Researcher: The starting design is an antibody Fv against a gliding motility-associated C-terminal domain-containing protein from Bacteroidota, possibly a single domain of it.

Target: MPNAFSPNGDGLNDIFRIPPDVAVILQEFAVYDRSGTKIFSTNNPEIGWDGTYKGSPKPLGTYIYILRGIVENKPVQLKETFYLVR

Starting Fv: VH: QVQLQQSGDDLVKPGASVKLSCKASGYTFTKDFMDWIKQRPGQGLEWIGRIYPGDGGTYYNEIFKGKATLTVDISSSTAYIQLSSLSSEDSAVYFCARQSDTGFYLAYWGQGTSVTVSS VL: DIQMTQSPASLSASVGETVTITCRTSGDIDNELAWYQQKQGKSPQLLVYNADNLADGVPSRFSGSGSVTQYTLKISSLQPEDFGNYYCQHVFQVPATFGGGTKVEIK

Modelled complex:
């Protein structure tokens, strides 16, 4: 997973997502804000987070993702930080 | 091995303040939130709030704002809760708990510190 | 804030019986629910996370289920060591509220 993304509409890094070249059987990909509120969740590995919650852009800074599933034939359960920049 | 060692029990007078400690070991202290939980005698668990030691950010249950203050000392890997203007309703066991490596649920708990507010 | 309603407040059962404890939430918590066991005078211990995942070292007679706003902890073939208090907690947002607890007594 990347450690930052820039949802500014320039077509580069606008979506925080599982890289498309990674083989994954996804149970959950979720994003939380710094307080621990779940703001995005999907079980579809082709869907990513666009930096919004309920239609509003989220502020710059640190966010947390959780990834659960099977990645490259190995069970994975990750909790990591990443950055929203613009 | 993750361990959370809490400070010893306190007997305090109404109106005073107390500062309880929770010393963490066995992991990188700045990587995970530390939550604080209150339990009055014979009562359930109340979530007080959490602190992220990596940046010092704090998040409180509204009913504890003004009562509880969460801080950390990164150099000693210690989290603190300060309780102010103590009354009998503050008599409780206070737990620190660290979140799991993989989620926000509380995987590791300290042994608890009993605070007794007496007249 | 998400309110957590846990039921029953207490129950008594014989060894070998199956019991269920229910946690109802005031809003969808997307399976961000944990169950804890607390024995008298001890710290809580994690039993179940993500609504239905068993924590390491927890006996298989414990199971979690549910979704959206209603979640259940089931204890099959109740053992004497299962006496104690049980709490649900959502970790979906701040405040990460606990249920009111269920006291389980062995007959």
């Amino acid at each position: 997973m990347p450690n930052a993304f820039s949802p500014n509409g320039d077509g580069l890094n606008d979506i925080f997502r599982i890289p498309p070249d990674v083989a994954v059987i996804l149970q959950e990909f979720a994003v939380y804000d710094r307080s621990g509120t779940k703001i995005f969740s999907t079980n579809n590995p082709e869907i990513g987070w666009d930096g919004t919650y309920k239609g509003s852009p989220k502020p710059l800074g640190t966010y947390i993702y959780i990834l659960r599933g099977i990645v490259e034939n190995k069970p994975v359960q990750l909790k990591e930080t990443f950055y929203l920049v613009r | 091995q993750v361990q959370l060692q809490q400070s010893g029990d306190d007997l305090v007078k109404p109106g005073a303040s107390v500062k309880l400690s929770c010393k963490a070991s066995g992991y990188t202290f700045t990587k995970d939130f530390m939550d604080w939980i209150k339990q009055r005698p014979g009562q359930g668990l109340e979530w007080i709030g959490r602190i992220y030691p990596g940046d010092g950010g704090t998040y409180y249950n509204e009913i504890f704002k003004g009562k509880a203050t969460l801080t950390v000392d990164i150099s000693s890997s210690t989290a603190y809760i300060q309780l102010s203007s103590l009354s009998s309703e503050d008599s409780a066991v206070y737990f620190c708990a660290r979140q799991s490596d993989t989620g926000f649920y509380l995987a590791y708990w300290g042994q608890g510190t009993s605070v007794t507010v007496s007249s | 804030d998400i309110q957590m309603t846990q039921s029953p407040a207490s129950l008594s059962a014989s060894v070998g019986e199956t019991v269920t404890i229910t946690c109802r939430t005031s809003g969808d918590i997307d399976n961000e629910l944990a169950w804890y066991q607390q024995k008298q005078g001890k710290s809580p211990q994690l039993l179940v996370y993500n609504a239905d995942n068993l924590a390491d070292g927890v006996p298989s007679r414990f199971s979690g289920s549910g979704s959206v706003t209603q979640y259940t902890l089931k204890i099959s073939s109740l053992q004497p060591e299962d006496f104690g208090n049980y709490y649900c907690q959502h970790v979906f947002q701040v405040p990460a509220t606990f249920g009111g607890g269920t006291k389980v007594e062995i007959k």

How does it sit?

Modeller: All structures and binding outcomes here are computed, not measured. Numbering is sequential along each chain, not an antibody scheme.

Heavy-chain CDR-H3 lies against the target's strands, with F104 touching target Y32, G36, I64, I66 and K79. Heavy-chain D32, Q99, S100 and G103 make polar contacts with that lysine. The target loop from R34 to K38 is held from both sides: heavy-chain D55 forms a salt bridge with R34, and light-chain D30 and E32 do so with K38.

Researcher: What does heavy-chain F33→H do?

Modeller: It ranks better and becomes the template. In CDR-H1, phenylalanine rested against target I64, whereas histidine hydrogen-bonds to the backbone of target R34. Heavy-chain D55 also gains packing against R34. A ring that can hydrogen-bond seems to suit this spot beside the loop.

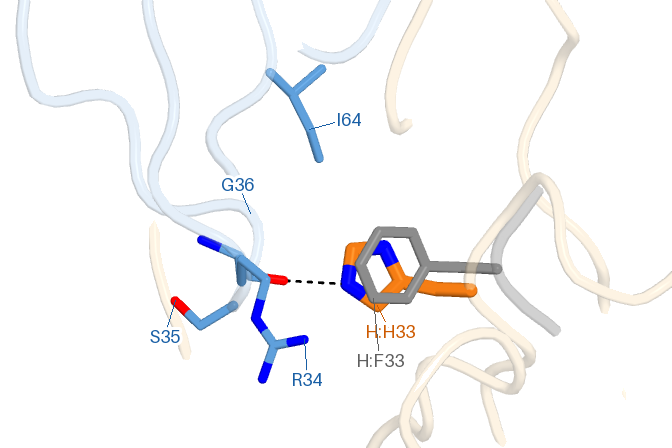
Heavy-chain F33→H near target R34 and I64, with the old side chain gray, the new one orange and target residues blue. Throughout, dashed lines are the polar contacts of just the one model drawn; the description keeps to bonds found in a majority of the models.

Researcher: And heavy-chain Y52→E + S100→R + light-chain E32→G?

Modeller: Predicted affinity falls sharply, so the template stays. Heavy-chain E52 gains a salt bridge to target R34, and R100 trades a backbone bond to target K79 for a hydrogen bond to Q77. Light-chain glycine gives up glutamate's salt bridge to target K38 and its hydrogen bond and packing with Y32. That loss is a plausible cause, though three mutations share the result.

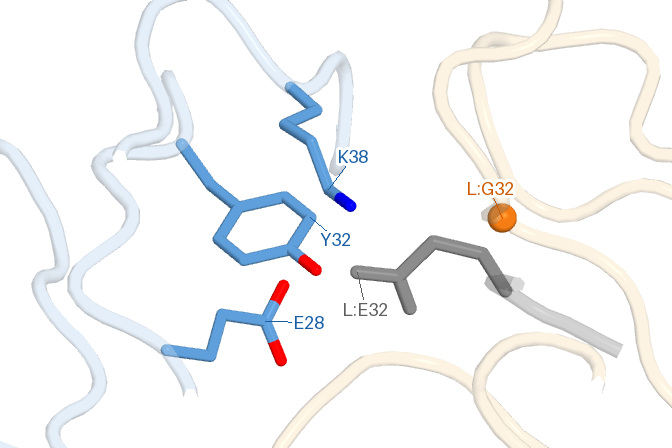
Light-chain E32→G beside target E28, Y32 and K38.

Researcher: What about heavy-chain Y52→F alone?

Modeller: It ranks about the same and is not kept. This CDR-H2 tyrosine only grazes target T81, and phenylalanine grazes T81 and R34. The hydroxyl apparently contributes little.

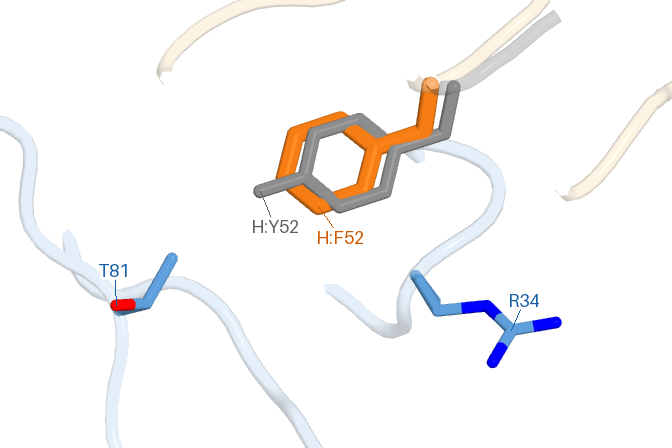
Heavy-chain Y52→F near target R34 and T81.

Researcher: Suppose it comes in a group, heavy-chain Y52→F + F104→M + light-chain Y49→N?

Modeller: That candidate is a better predicted binder and becomes the template. Heavy-chain F52 now lies against target R34. Heavy-chain M104 keeps target Y32, G36 and I66 but drops I64 and K79, while light-chain framework position 49 loses its faint contact with target Q77. Flexible methionine may fit this greasy patch more comfortably than a rigid ring. Y52→F was neutral alone, but the gain cannot be assigned to any one mutation.

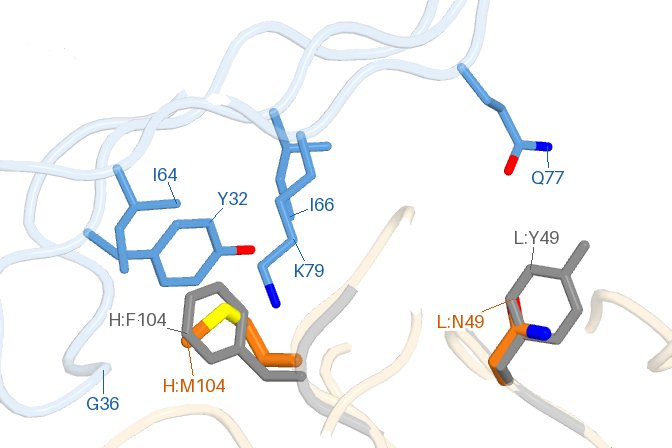
Heavy-chain F104→M + light-chain Y49→N, with target Y32, I64, I66 and Q77.

Researcher: How does heavy-chain G103→L fare?

Modeller: Computed binding is essentially unchanged, and the template keeps glycine. Leucine preserves the backbone bond to target K79 and adds packing against I66, R68 and Q77. There is room for it, but the contacts don't explain why it brings no gain.

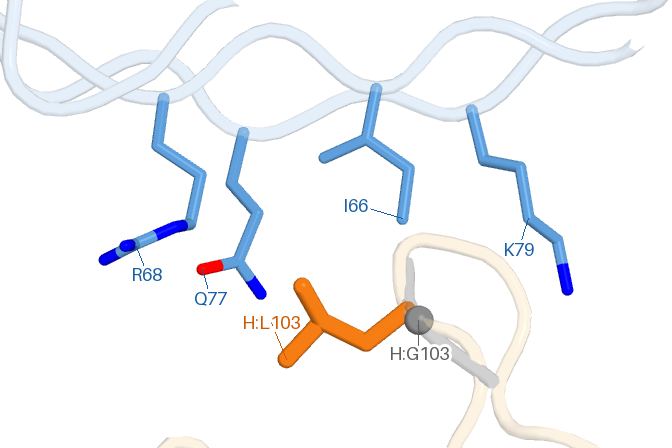
Heavy-chain G103→L among target I66, R68, Q77 and K79.

Researcher: And heavy-chain D55→Y + T102→N + light-chain D30→N?

Modeller: It ranks worse and is set aside. Heavy-chain N102 contacts target Q77 just as threonine did. Heavy-chain Y55 and light-chain N30 still hydrogen-bond to target R34 and K38 respectively, but both salt bridges disappear. Neutral partners may serve these basic residues less well, even though light-chain N30 removes a negative charge near target E28.

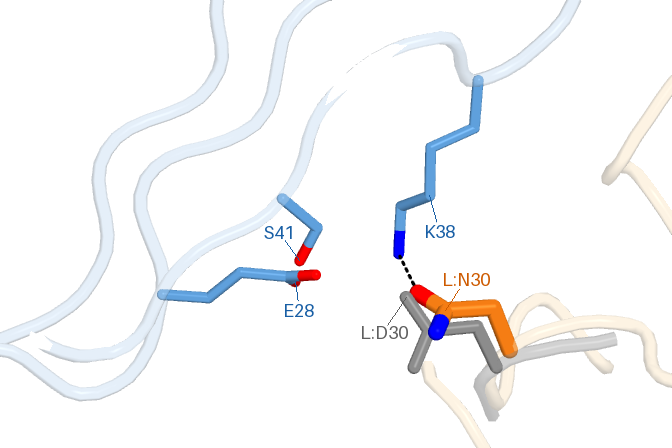
Light-chain D30→N near target E28, K38 and S41.

Researcher: What happens with heavy-chain M104→N?

Modeller: Computed binding goes down steeply, so methionine stays. Methionine covered target Y32, G36 and I66, while asparagine reaches only Y32. A new hydrogen bond from heavy-chain Y105 to target Q77 does not compensate. A short polar amide probably leaves the hydrophobic patch poorly filled and is costly to bury.

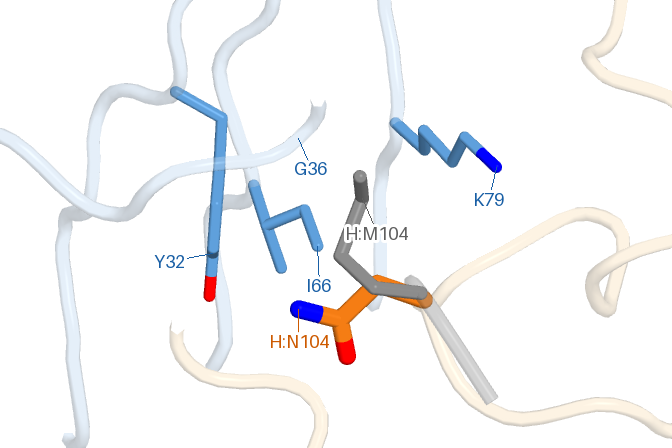
Heavy-chain M104→N with target Y32, G36, I66 and K79.

Researcher: How about heavy-chain F52→I + S100→R?

Modeller: Predicted affinity holds level, and neither is carried forward. Isoleucine leans on target R34 as phenylalanine did, and arginine retains the bond to target K79, which needs only its backbone. Heavy-chain Y59 and light-chain V94 lose some packing against the target loop. Since R100 is tolerated here, the earlier drop more likely involved heavy-chain Y52→E or light-chain E32→G.

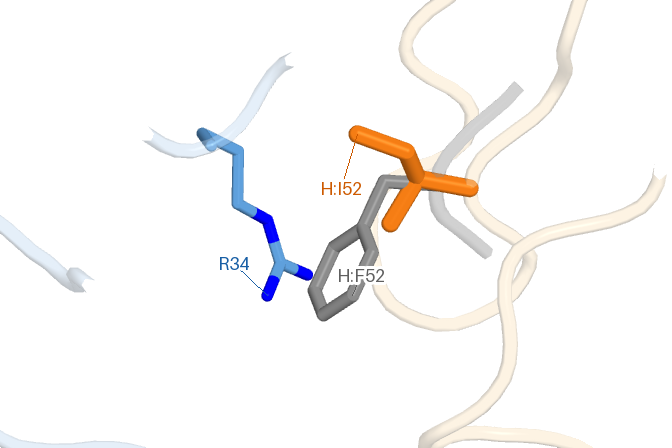
Heavy-chain F52→I beside target R34.

Researcher: And heavy-chain G54→V + L106→I?

Modeller: The pair is predicted to stabilize the complex, making this the new template. Neither position has a lasting target contact before or after, but heavy-chain F52 and M104 both gain packing against target I64. The branched side chains may help position CDR-H2 and CDR-H3, though their separate effects are unknown.

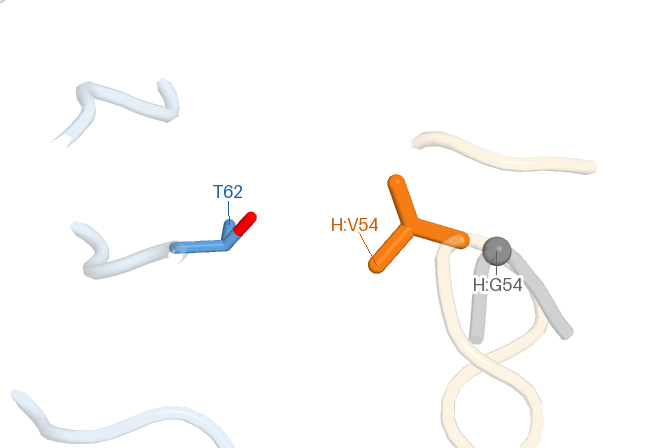
Heavy-chain G54→V, shown with target T62.

Researcher: What does heavy-chain H33→N + D55→E give?

Modeller: A poorer predicted binder, which is not kept. Asparagine loses histidine's bond to the target R34 backbone. Glutamate hydrogen-bonds to target T62 in place of aspartate's salt bridge with R34, and heavy-chain F52 comes off target I64. Both mutations look conservative, but reach and geometry seem to matter around this arginine.

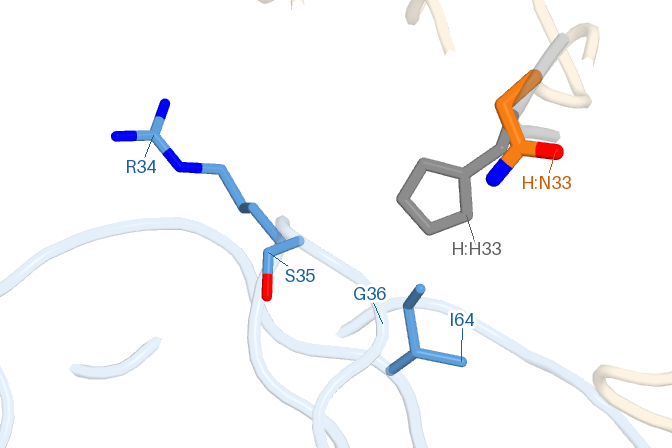
Heavy-chain H33→N near target R34, S35, G36 and I64.

Researcher: And heavy-chain S100→T + G103→Y?

Modeller: Predicted affinity falls, leaving the template unchanged. Both positions keep their backbone bonds to target K79. Tyrosine adds packing against target Q77, and heavy-chain T102 gains a backbone bond to it. These contacts don't account for the decline.

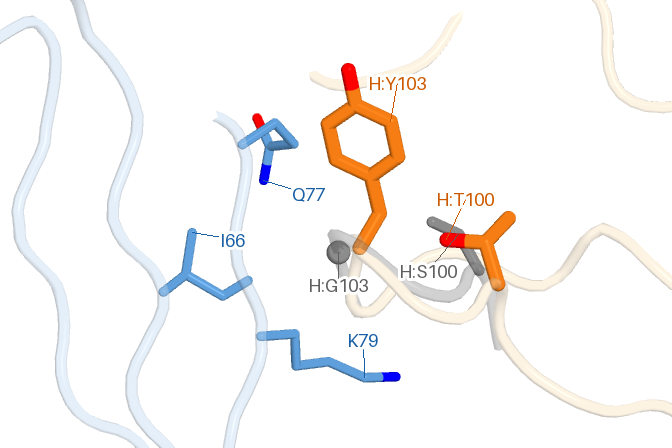
Heavy-chain S100→T + G103→Y with target I66, Q77 and K79.

Researcher: What about heavy-chain G103→N + light-chain N50→D?

Modeller: This pair ranks worse and is dropped. Heavy-chain N103 retains the backbone bond to target K79, but neighbouring M104 loses target I66. In CDR-L2, light-chain position 50 goes from brushing target R68 to forming a salt bridge with it, while bringing a negative charge near target E28. Repulsion or the lost packing could outweigh the new bridge.

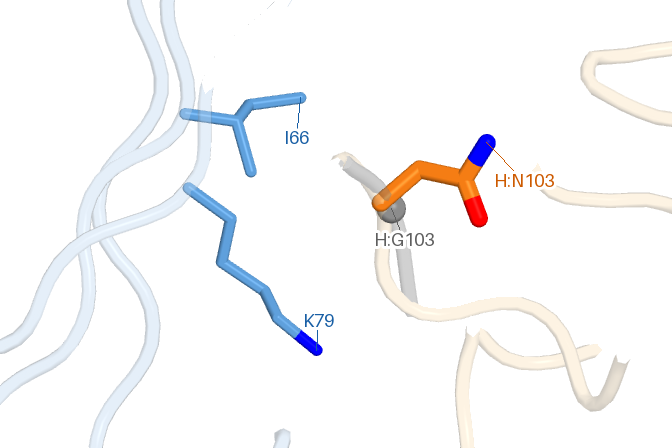
Heavy-chain G103→N near target I66 and K79.

Researcher: How does heavy-chain H33→R + light-chain F92→H do?

Modeller: It is predicted to destabilize the complex greatly, so the template stands. Arginine touches target I64 but loses the R34 backbone bond and puts positive charge near target K79. In CDR-L3, histidine loses phenylalanine's packing and backbone bond with target K38. Heavy-chain R50 and Y59 also lose hydrogen bonds to the target loop, although light-chain V94 gains one. The grip on that loop appears disturbed from both sides.

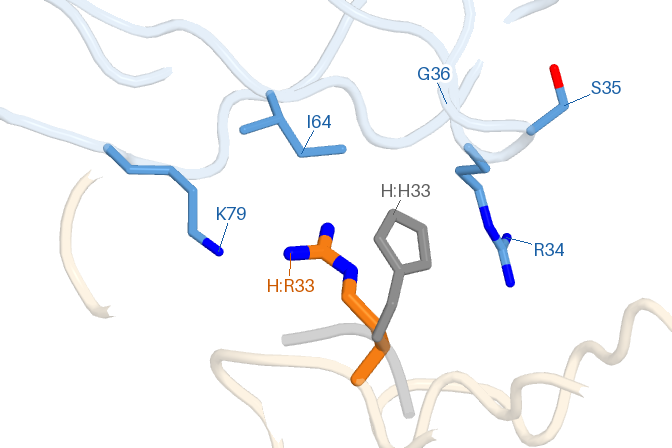
Heavy-chain H33→R with target R34, I64 and K79.

Researcher: And heavy-chain G103→Y + light-chain D30→Y + N50→W?

Modeller: It ranks far worse and is not adopted. Heavy-chain Y103 keeps the backbone bond to target K79, and light-chain W50 gains packing against target I66, R68 and Q77. Light-chain Y30 loses the salt bridge to target K38 and hardly reaches it. That loss, or crowding from three large rings, may be responsible.

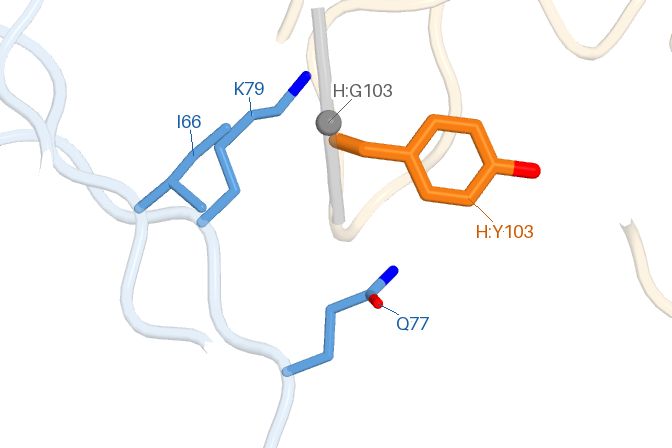
Heavy-chain G103→Y near target I66, Q77 and K79.

Researcher: What about heavy-chain D101→E + light-chain D30→S?

Modeller: Computed binding stays about level, so the template remains. Either acid at heavy-chain 101 only skims target K79. Light-chain serine replaces the salt bridge to target K38 with hydrogen bonds and removes the charge near target E28, while heavy-chain K31 gains a salt bridge with target E80. These changes may balance, suggesting that light-chain 30 need not be acidic.

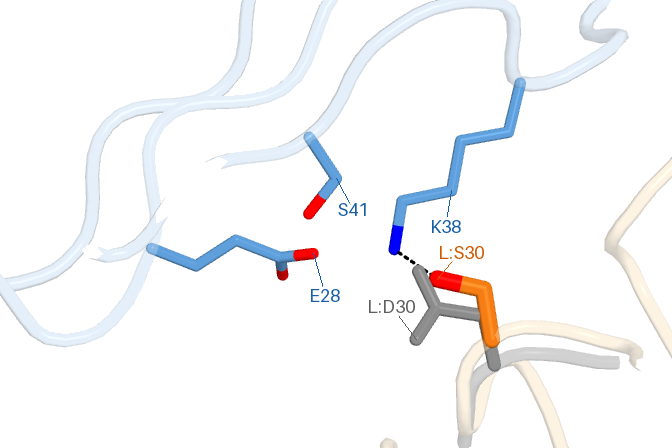
Light-chain D30→S beside target E28, K38 and S41.

Researcher: Which design is best overall?

Modeller: The template carrying heavy-chain F33→H + Y52→F + G54→V + F104→M + L106→I and light-chain Y49→N. It ranks far better than the start, and its interface is predicted with confidence.

Final Fv: VH: QVQLQQSGDDLVKPGASVKLSCKASGYTFTKDHMDWIKQRPGQGLEWIGRIFPVDGGTYYNEIFKGKATLTVDISSSTAYIQLSSLSSEDSAVYFCARQSDTGMYIAYWGQGTSVTVSS VL: DIQMTQSPASLSASVGETVTITCRTSGDIDNELAWYQQKQGKSPQLLVNNADNLADGVPSRFSGSGSVTQYTLKISSLQPEDFGNYYCQHVFQVPATFGGGTKVEIK

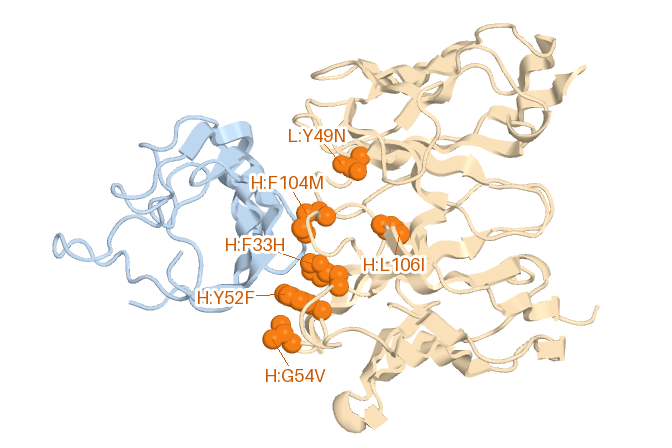
The final complex, with the target pale blue, the binder pale orange and side chains that differ from the start as orange spheres.

Researcher: So what does this target want from a binder?

Modeller: The predictions favor a hydrophobic side chain such as methionine at heavy-chain 104, covering target Y32, G36, I64 and I66. Around target R34, they favor heavy-chain H33 bonding to the backbone, D55 pairing with the charge and a nonpolar residue at 52. Heavy-chain V54 and I106 help as a pair, apparently indirectly.

The best design holds target K38 with light-chain E32, F92 and D30, where serine also appears tolerated. It holds target K79 with heavy-chain D32, Q99 and the backbones of 100 and 103, and no replacement tried for G103 offers a predicted gain.

The clearest thing to avoid is a short polar residue at heavy-chain 104. With less certainty, because the mutations come in groups, the predictions disfavor stripping contacts from target R34 or K38 and placing like charges near target K79 or E28. Extra packing or a new salt bridge does not by itself ensure better predicted binding.